Nanobody design against a bacterial polymerase beta nucleotidyltransferase domain-containing protein

The target was a bacterial polymerase beta nucleotidyltransferase domain-containing protein.

Target sequence: MLDIQPQHLVIVQQILQTYLPNYEVWAFGSRVKGTATTFSDLDLVIISEQPLDLRTLCQVENAFSESDLPYTVDVVDWVATSQKFQQIIKQKYVVIQAKSS

Starting nanobody, numbered sequentially along the chain: QVQLQESGGGLVQPGGSLRLSCAASGFTFSDDVMYWVRQAPGEGREWVSVIDVGGDTTYYADSVKGRFTIARDNVKNTLYLLMDSLKSDDTAVYYCAANIHNEERGKIDQHWGQGTQVTVSS

Backbone model:
Amino acid sequence: MLDIQPQHLVIVQQILQTYLPNYEVWAFGSRVKGTATTFSDLDLVIISEQPLDLRTLCQVENAFSESDLPYTVDVVDWVATSQKFQQIIKQKYVVIQAKSS
Amino acid sequence: QVQLQESGGGLVQPGGSLRLSCAASGFTFSDDVMYWVRQAPGEGREWVSVIDVGGDTTYYADSVKGRFTIARDNVKNTLYLLMDSLKSDDTAVYYCAANIHNEERGKIDQHWGQGTQVTVSS
């Protein structure tokens, strides 16, 4: 289960829908593993099929930084992640934005 | 201490070629996805090419497809970008970059070199 307050999840989903509307996005890390504290980062990975536009990633990171969230949101591009780390993420994640149906 | 050092930039005429190199140290180079990023004056950074750990899978931005080739040498810990048919629009600082898995933090940390200038001008 994702350890995030509902009002924070709405903010996250609105930002993702604004800049990355066509991507599946997973949460991983401490907020998924049950080891998060109040100020732990939220770790997100964008399930891409080719490298993401770095300007788009910068816009997303800026949007999170300017939001009312009380912690940092780290965003990672799946394609730019080694297969070793991809397997670690696959062990435990929560889908927070599905590909459009 | 991760170090990425680019070299091979310079001034070249349109249609010319350059080979960029990136010497890597301070991490296990063969375990990480590597990429080239560029930044033109007054613009944001733009990914150019990405290569997987084994070198079997490569990606190219549409603007460089068919003209640029990425390669890696996991024995020498060196990343390469062969640039052919250079255009004025390719003028930028080119950065070598790595996404390194930080096991202590359980995160991926992105590291950058200092960049090498490529100028394509008649």

All structures and binding effects described here were computed, not measured.

Trial 1. Tyr59→Leu in CDR2 and Lys107→Met in CDR3 were together predicted to be deleterious relative to the starting nanobody, which remained the template, or best design so far. Tyr59 had rested against target Gln50, Pro51 and Val79, and Lys107 had formed salt bridges with target Asp41, Asp43 and Asp74. The variant could not be placed reliably on the target. Losing either the aromatic ring or the positive charge could explain this.

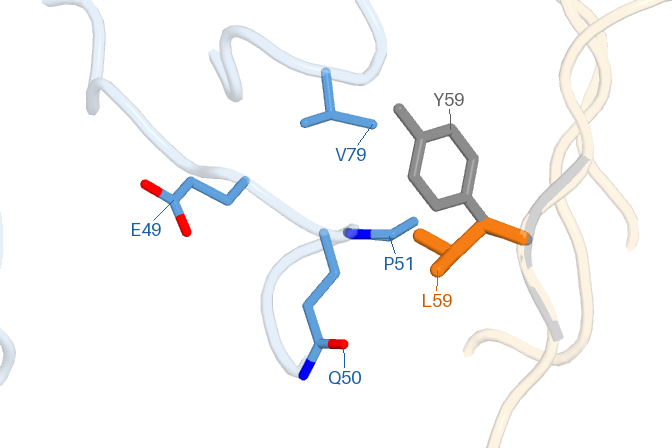
Tyr59→Leu laid onto the template's pose, with the old side chain gray, the new one orange, and target Glu49, Gln50, Pro51 and Val79 blue. Only one of the repeated predictions is pictured each time, with dashes for its possible hydrogen bonds; the text follows the consensus of the predictions, so the two can differ.

Trial 2. The CDR3 replacements Asn99→His and His101→Gly were predicted to be neutral and were not kept. Position 99 exchanged a hydrogen bond to the backbone of target Ala80 for packing against that residue, while glycine lost the contact His101 had made with target Phe85. Either these interactions mattered little here or the changes offset each other.

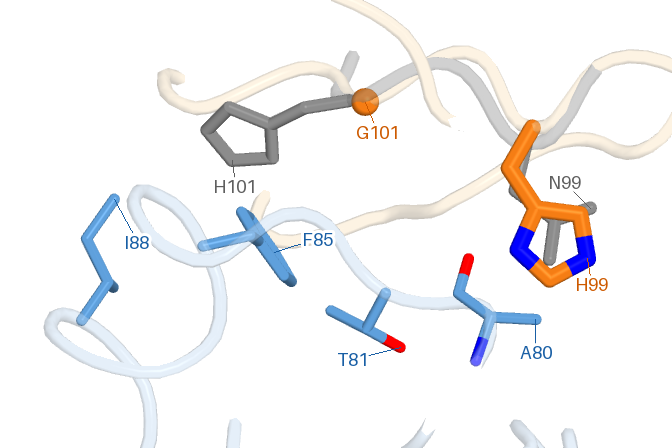
Asn99→His and His101→Gly with target Ala80, Thr81, Phe85 and Ile88.

Trial 3. With Asn99→Phe and Ile108→Ser in CDR3, predicted affinity fell. In the template, Asn99 bonded to the backbone of target Ala80 and Ile108 lay against target Val76, Thr81 and Phe85; the variant had no dependable binding geometry. A small polar serine probably suited that largely hydrophobic patch poorly, although phenylalanine may also have crowded position 99.

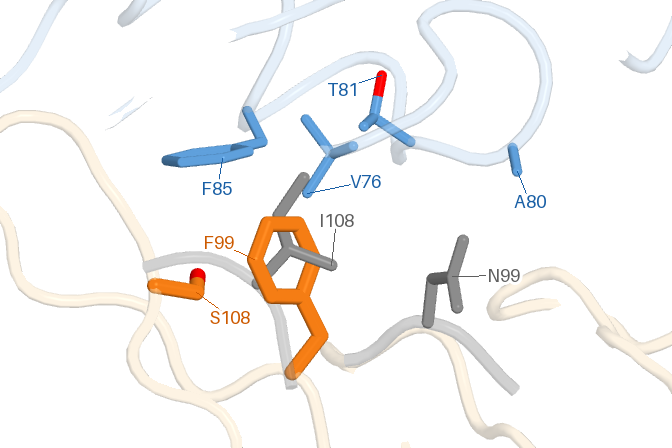
Asn99→Phe and Ile108→Ser with target Val76, Ala80, Thr81 and Phe85.

Trial 4. Tyr59→Arg in CDR2 with Glu103→Asp in CDR3 lowered predicted affinity. The modelled complex was too uncertain to show new contacts. Arginine may have been a poor substitute for the ring against target Pro51 and Val79, or the shorter aspartate may have strained the salt bridge Glu103 had made with target Lys84.

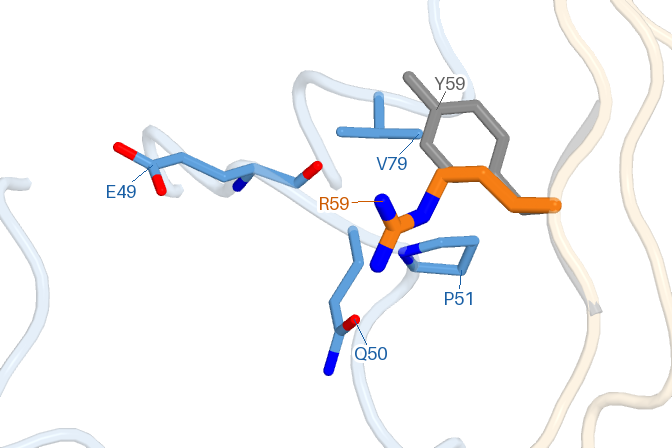
Tyr59→Arg laid onto the template's pose, beside target Glu49, Gln50, Pro51 and Val79.

Trial 5. Val33→Leu in CDR1 and Ile108→Trp in CDR3 were predicted to be deleterious. Val33 had touched target Ala80, Thr81 and Ser82, and Ile108 had met target Val76, Thr81 and Phe85. No reliable complex emerged. Both replacements added hydrophobic bulk, suggesting that at least one site lacked room.

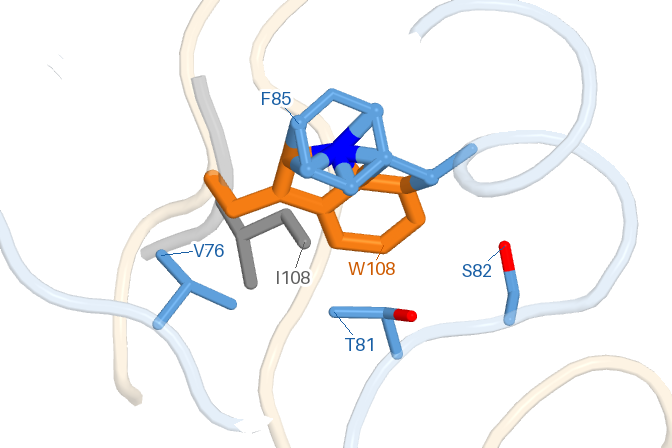
Ile108→Trp with target Val76, Thr81, Ser82 and Phe85.

Trial 6. Combining Asp31→Glu in CDR1 with Tyr59→Asn in CDR2 made predicted affinity fall. Asp31 had only grazed target Ser82, whereas Tyr59 had covered target Gln50, Pro51 and Val79. The variant's placement was uncertain. Losing the ring was a plausible cause, but its effect could not be separated from that of Glu31.

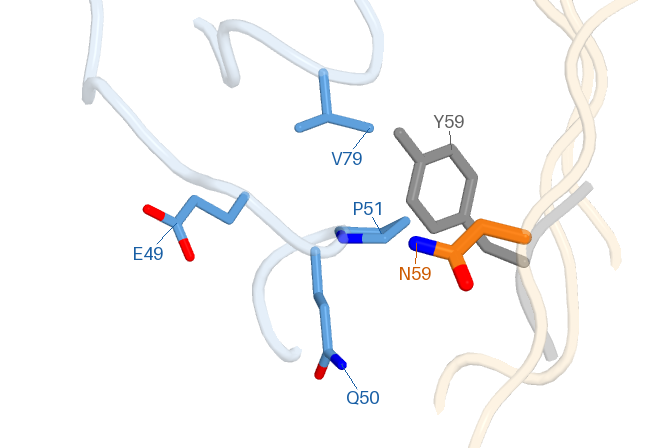
Tyr59→Asn with target Glu49, Gln50, Pro51 and Val79.

Trial 7. Asp31→Leu alone, in CDR1, was predicted to be deleterious. The variant lacked a trustworthy pose, and the marginal contact between Asp31 and target Ser82 did not explain why.

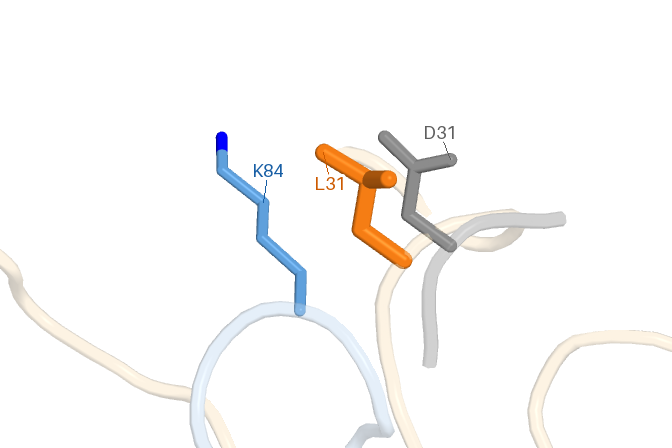
Asp31→Leu with target Lys84.

Trial 8. With Gly106→Ile in CDR3, predicted affinity rose sharply, and the variant became the template. Glycine had scarcely reached target Phe28 and Phe85; isoleucine packed against both and against target Lys33. Its branched hydrocarbon side chain probably filled vacant space beside the aromatic rings. Nearby, binder His101 gained contact with target Thr81 and a hydrogen bond to the Ser82 backbone, and binder Glu103 added packing against target Lys84. Binder Val33 lost contact with target Ser82.

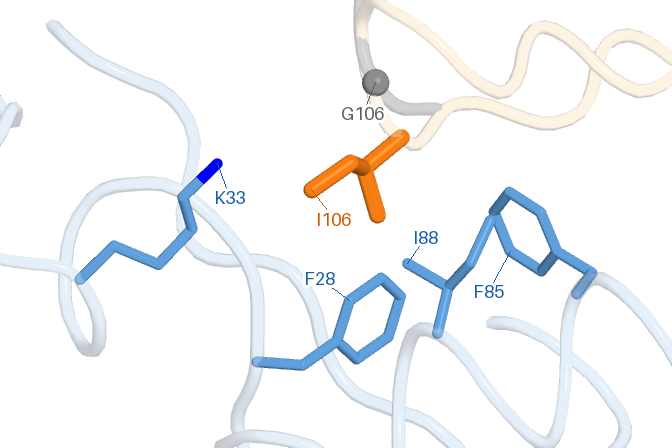
Gly106→Ile with target Phe28, Lys33, Phe85 and Ile88.

Trial 9. Glu103→Val in CDR3 left predicted affinity about level, and the template was retained. Glutamate had touched target Lys84 and Ile88 and formed a salt bridge with the lysine; valine kept only the Ile88 contact. The bridge therefore seemed to contribute little overall, as is common for ion pairs exposed to water.

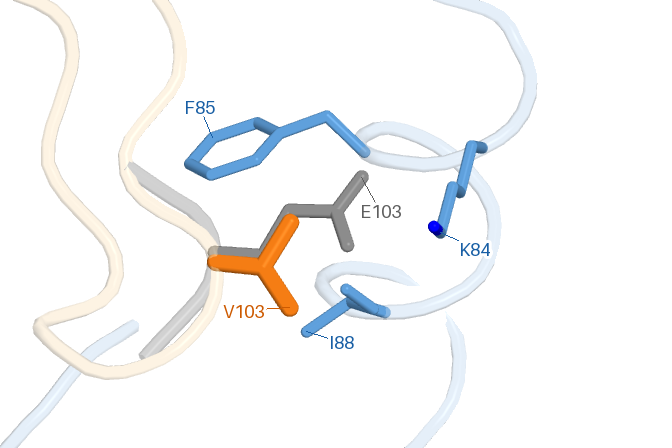
Glu103→Val with target Lys84, Phe85 and Ile88.

Trial 10. Val50→Lys in CDR2 and Glu103→Met in CDR3 were predicted to be strongly deleterious. Lys50 preserved valine's contact with target Pro51 and added a salt bridge to target Asp77. Met103 lost glutamate's salt bridge but lay against target Lys84, Phe85 and Ile88, and binder Val33 regained target Ser82. These contacts did not account for the drop. Since position 103 had tolerated valine, the cost of partly burying a charge at position 50 was a plausible, unproven cause.

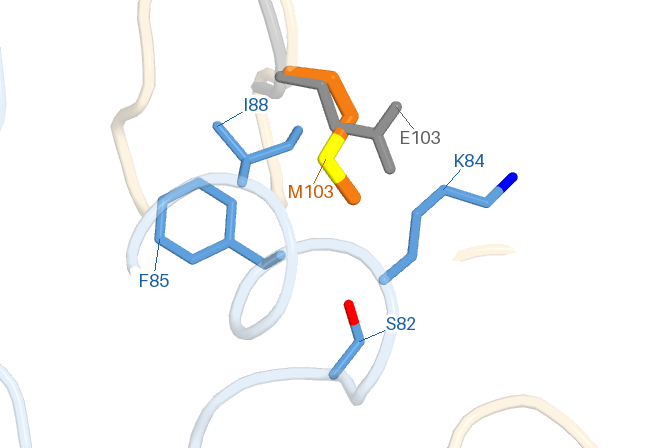
Glu103→Met with target Ser82, Lys84, Phe85 and Ile88.

Trial 11. After Tyr59→Thr in CDR2 and Asn102→Arg in CDR3, predicted affinity fell steeply. No convincing arrangement of the complex was found. Threonine probably could not span target Gln50, Pro51 and Val79 as tyrosine had. A long, charged arginine might also have disturbed the loop where Asn102 had only brushed target Phe85.

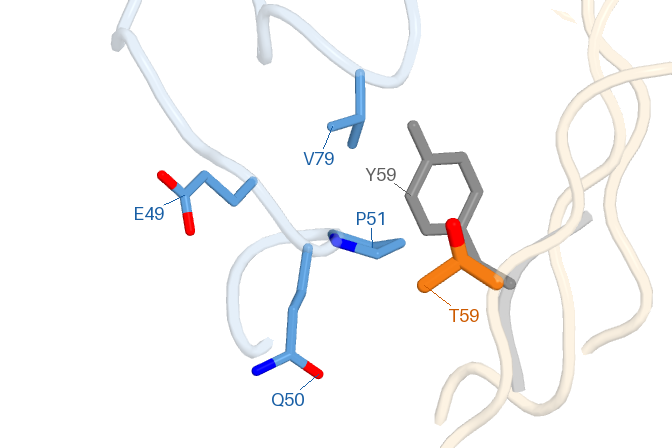
Tyr59→Thr with target Glu49, Gln50, Pro51 and Val79.

Trial 12. His101→Val in CDR3 was predicted to be neutral and was not carried forward. Valine still met target Phe85 but gave up histidine's packing with target Thr81 and Ser82 and its hydrogen bond to the Ser82 backbone. Binder Ile108 also lost touch with target Val76. In this template, a compact nonpolar residue at 101 apparently sufficed.

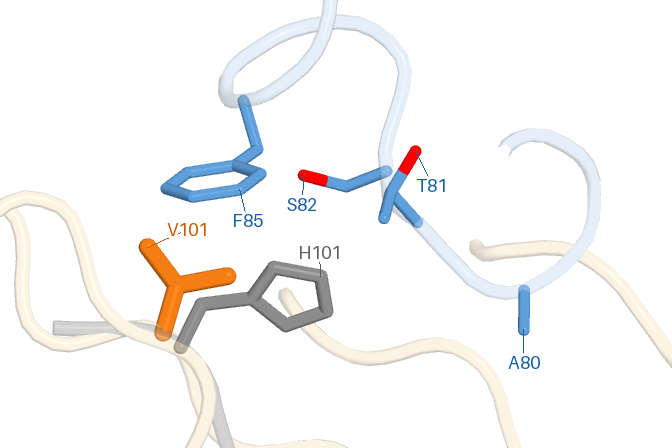
His101→Val with target Ala80, Thr81, Ser82 and Phe85.

Trial 13. Asn99→Ala and Asp109→Lys, both in CDR3, were predicted to be beneficial and entered the template. Ala99 packed against target Ala80, and binder His101 took over from Asn99 in hydrogen bonding to that residue's backbone. Binder Val33 lost contact with target Thr81. Position 109 made no persistent target contact before or after. The smaller alanine may have let the loop settle, or the charge reversal may have acted at a distance; neither was tested alone.

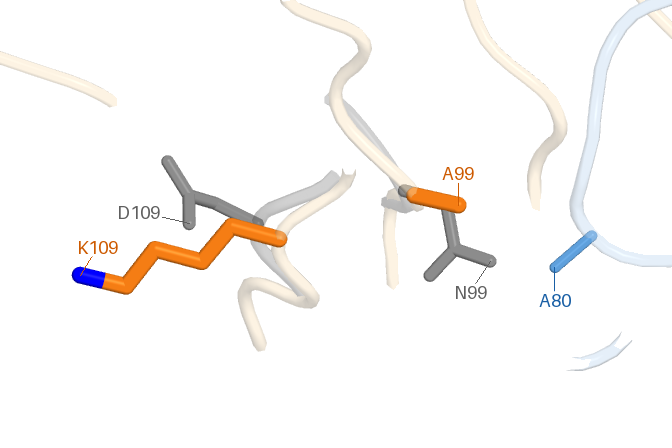
Asn99→Ala and Asp109→Lys with target Ala80.

Trial 14. Asp52→Asn in CDR2 with His101→Ser in CDR3 reduced predicted affinity. Asn52 bonded to the backbone of target Thr81, whereas aspartate had made no stable contact, and binder Val33 also regained that threonine. Ser101, however, touched only target Phe85, losing the backbone hydrogen bonds to target Ala80 and Ser82 and the packing against Thr81 and Ser82. Those losses may have outweighed the gains.

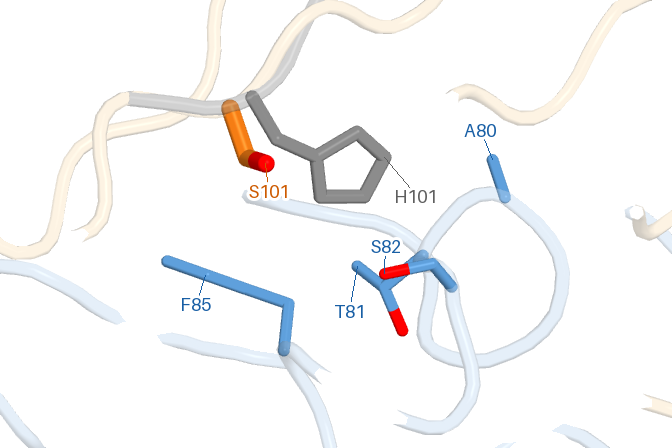
His101→Ser with target Ala80, Thr81, Ser82 and Phe85.

Trial 15. With Gly54→Ser in CDR2 and Gln110→Met in CDR3, predicted affinity rose, and both joined the template. Position 54 had no lasting target contact in either form, and Met110 lacked even the faint contact Gln110 had made with target Ala80. The contacts did not explain the gain or show which replacement supplied it.

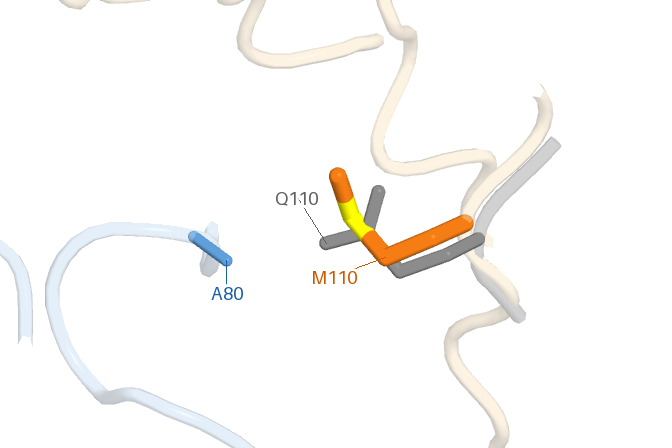
Gln110→Met with target Ala80.

Trial 16. Val33→Ile in CDR1 and His101→Val in CDR3 were predicted to be deleterious. Ile33 extended valine's contact with target Ala80 to Thr81 and Ser82, while Val101 kept only target Phe85 and lost histidine's backbone hydrogen bonds. His101→Val alone had been predicted to be neutral in trial 12. Isoleucine may therefore have crowded the site, or histidine may have mattered more once it supplied the bond to target Ala80.

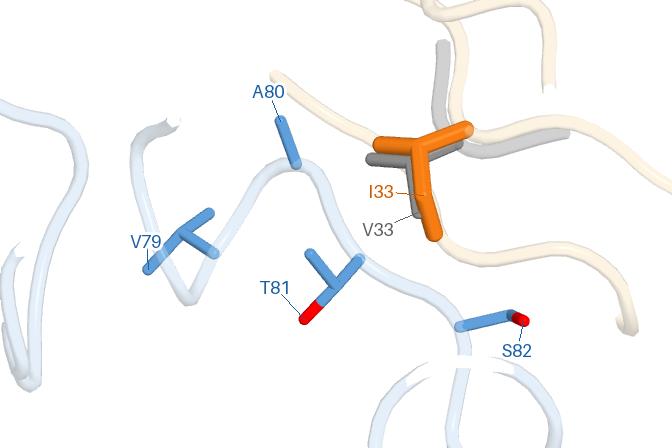
Val33→Ile with target Val79, Ala80, Thr81 and Ser82.

Trial 17. Ala99→Asn and Glu103→Arg in CDR3 lowered predicted affinity. Asn99 replaced alanine's packing with a hydrogen bond to the target Ala80 backbone, binder His101 lost its own bond there, and binder Val33 regained target Thr81. Arg103 still touched target Ile88 but put a positive charge beside target Lys84, in place of a salt bridge. Repulsion, the reversion at 99, or both could have been responsible.

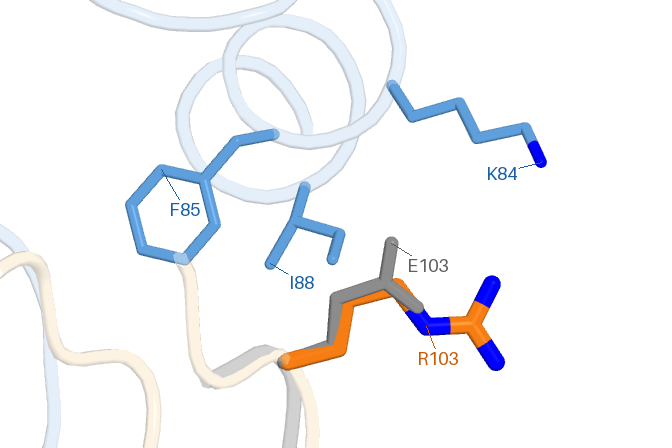
Glu103→Arg with target Lys84, Phe85 and Ile88.

The best design was the template from trial 15, carrying Gly54→Ser, Asn99→Ala, Gly106→Ile, Asp109→Lys and Gln110→Met. Its predicted affinity was far above that of the start, and its interface was modelled with confidence.

Final sequence: QVQLQESGGGLVQPGGSLRLSCAASGFTFSDDVMYWVRQAPGEGREWVSVIDVSGDTTYYADSVKGRFTIARDNVKNTLYLLMDSLKSDDTAVYYCAAAIHNEERIKIKMHWGQGTQVTVSS

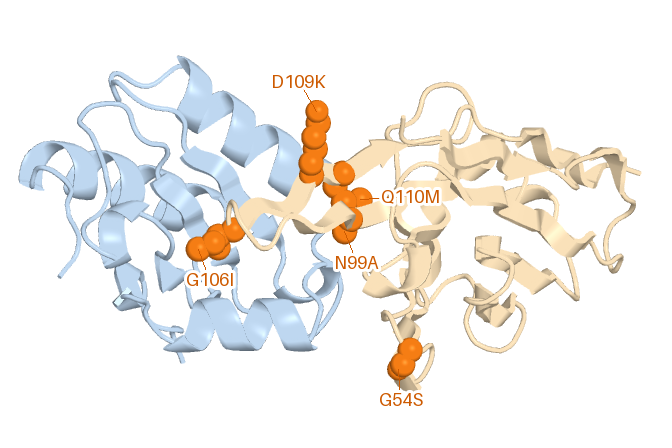
The whole final complex, with the target pale blue, the binder pale orange and the side chains that differ from the start as orange spheres.

Overall, the predictions favored a hydrophobic CDR3 surface around target Phe85. The clearest evidence was for Ile106, which also reached target Phe28 and Lys33, while Ile108 covered target Val76 and Thr81. Binder Lys107 supplied a positive charge to target Asp41, Asp43 and Asp74, and a small Ala99 accompanied His101 hydrogen bonds to the target backbone at Ala80 and Ser82. Elsewhere, binder Trp47, Val50 and the aromatic Tyr59 gathered around target Pro51, binder Val33 and Tyr35 met target Ala80, and binder Val37 met target Leu54. Binder Ser54, Lys109 and Met110 came in favorable pairs without steady contacts of their own.

In the binder, the predictions tolerated valine at 103 but disfavored leucine at 31. They also went against variants that replaced Tyr59, removed the charge at 107, put serine or tryptophan at 108, enlarged Val33, or placed a positive charge at 50, 102 or 103. Because those warnings came from paired replacements, each remained tentative for its individual position.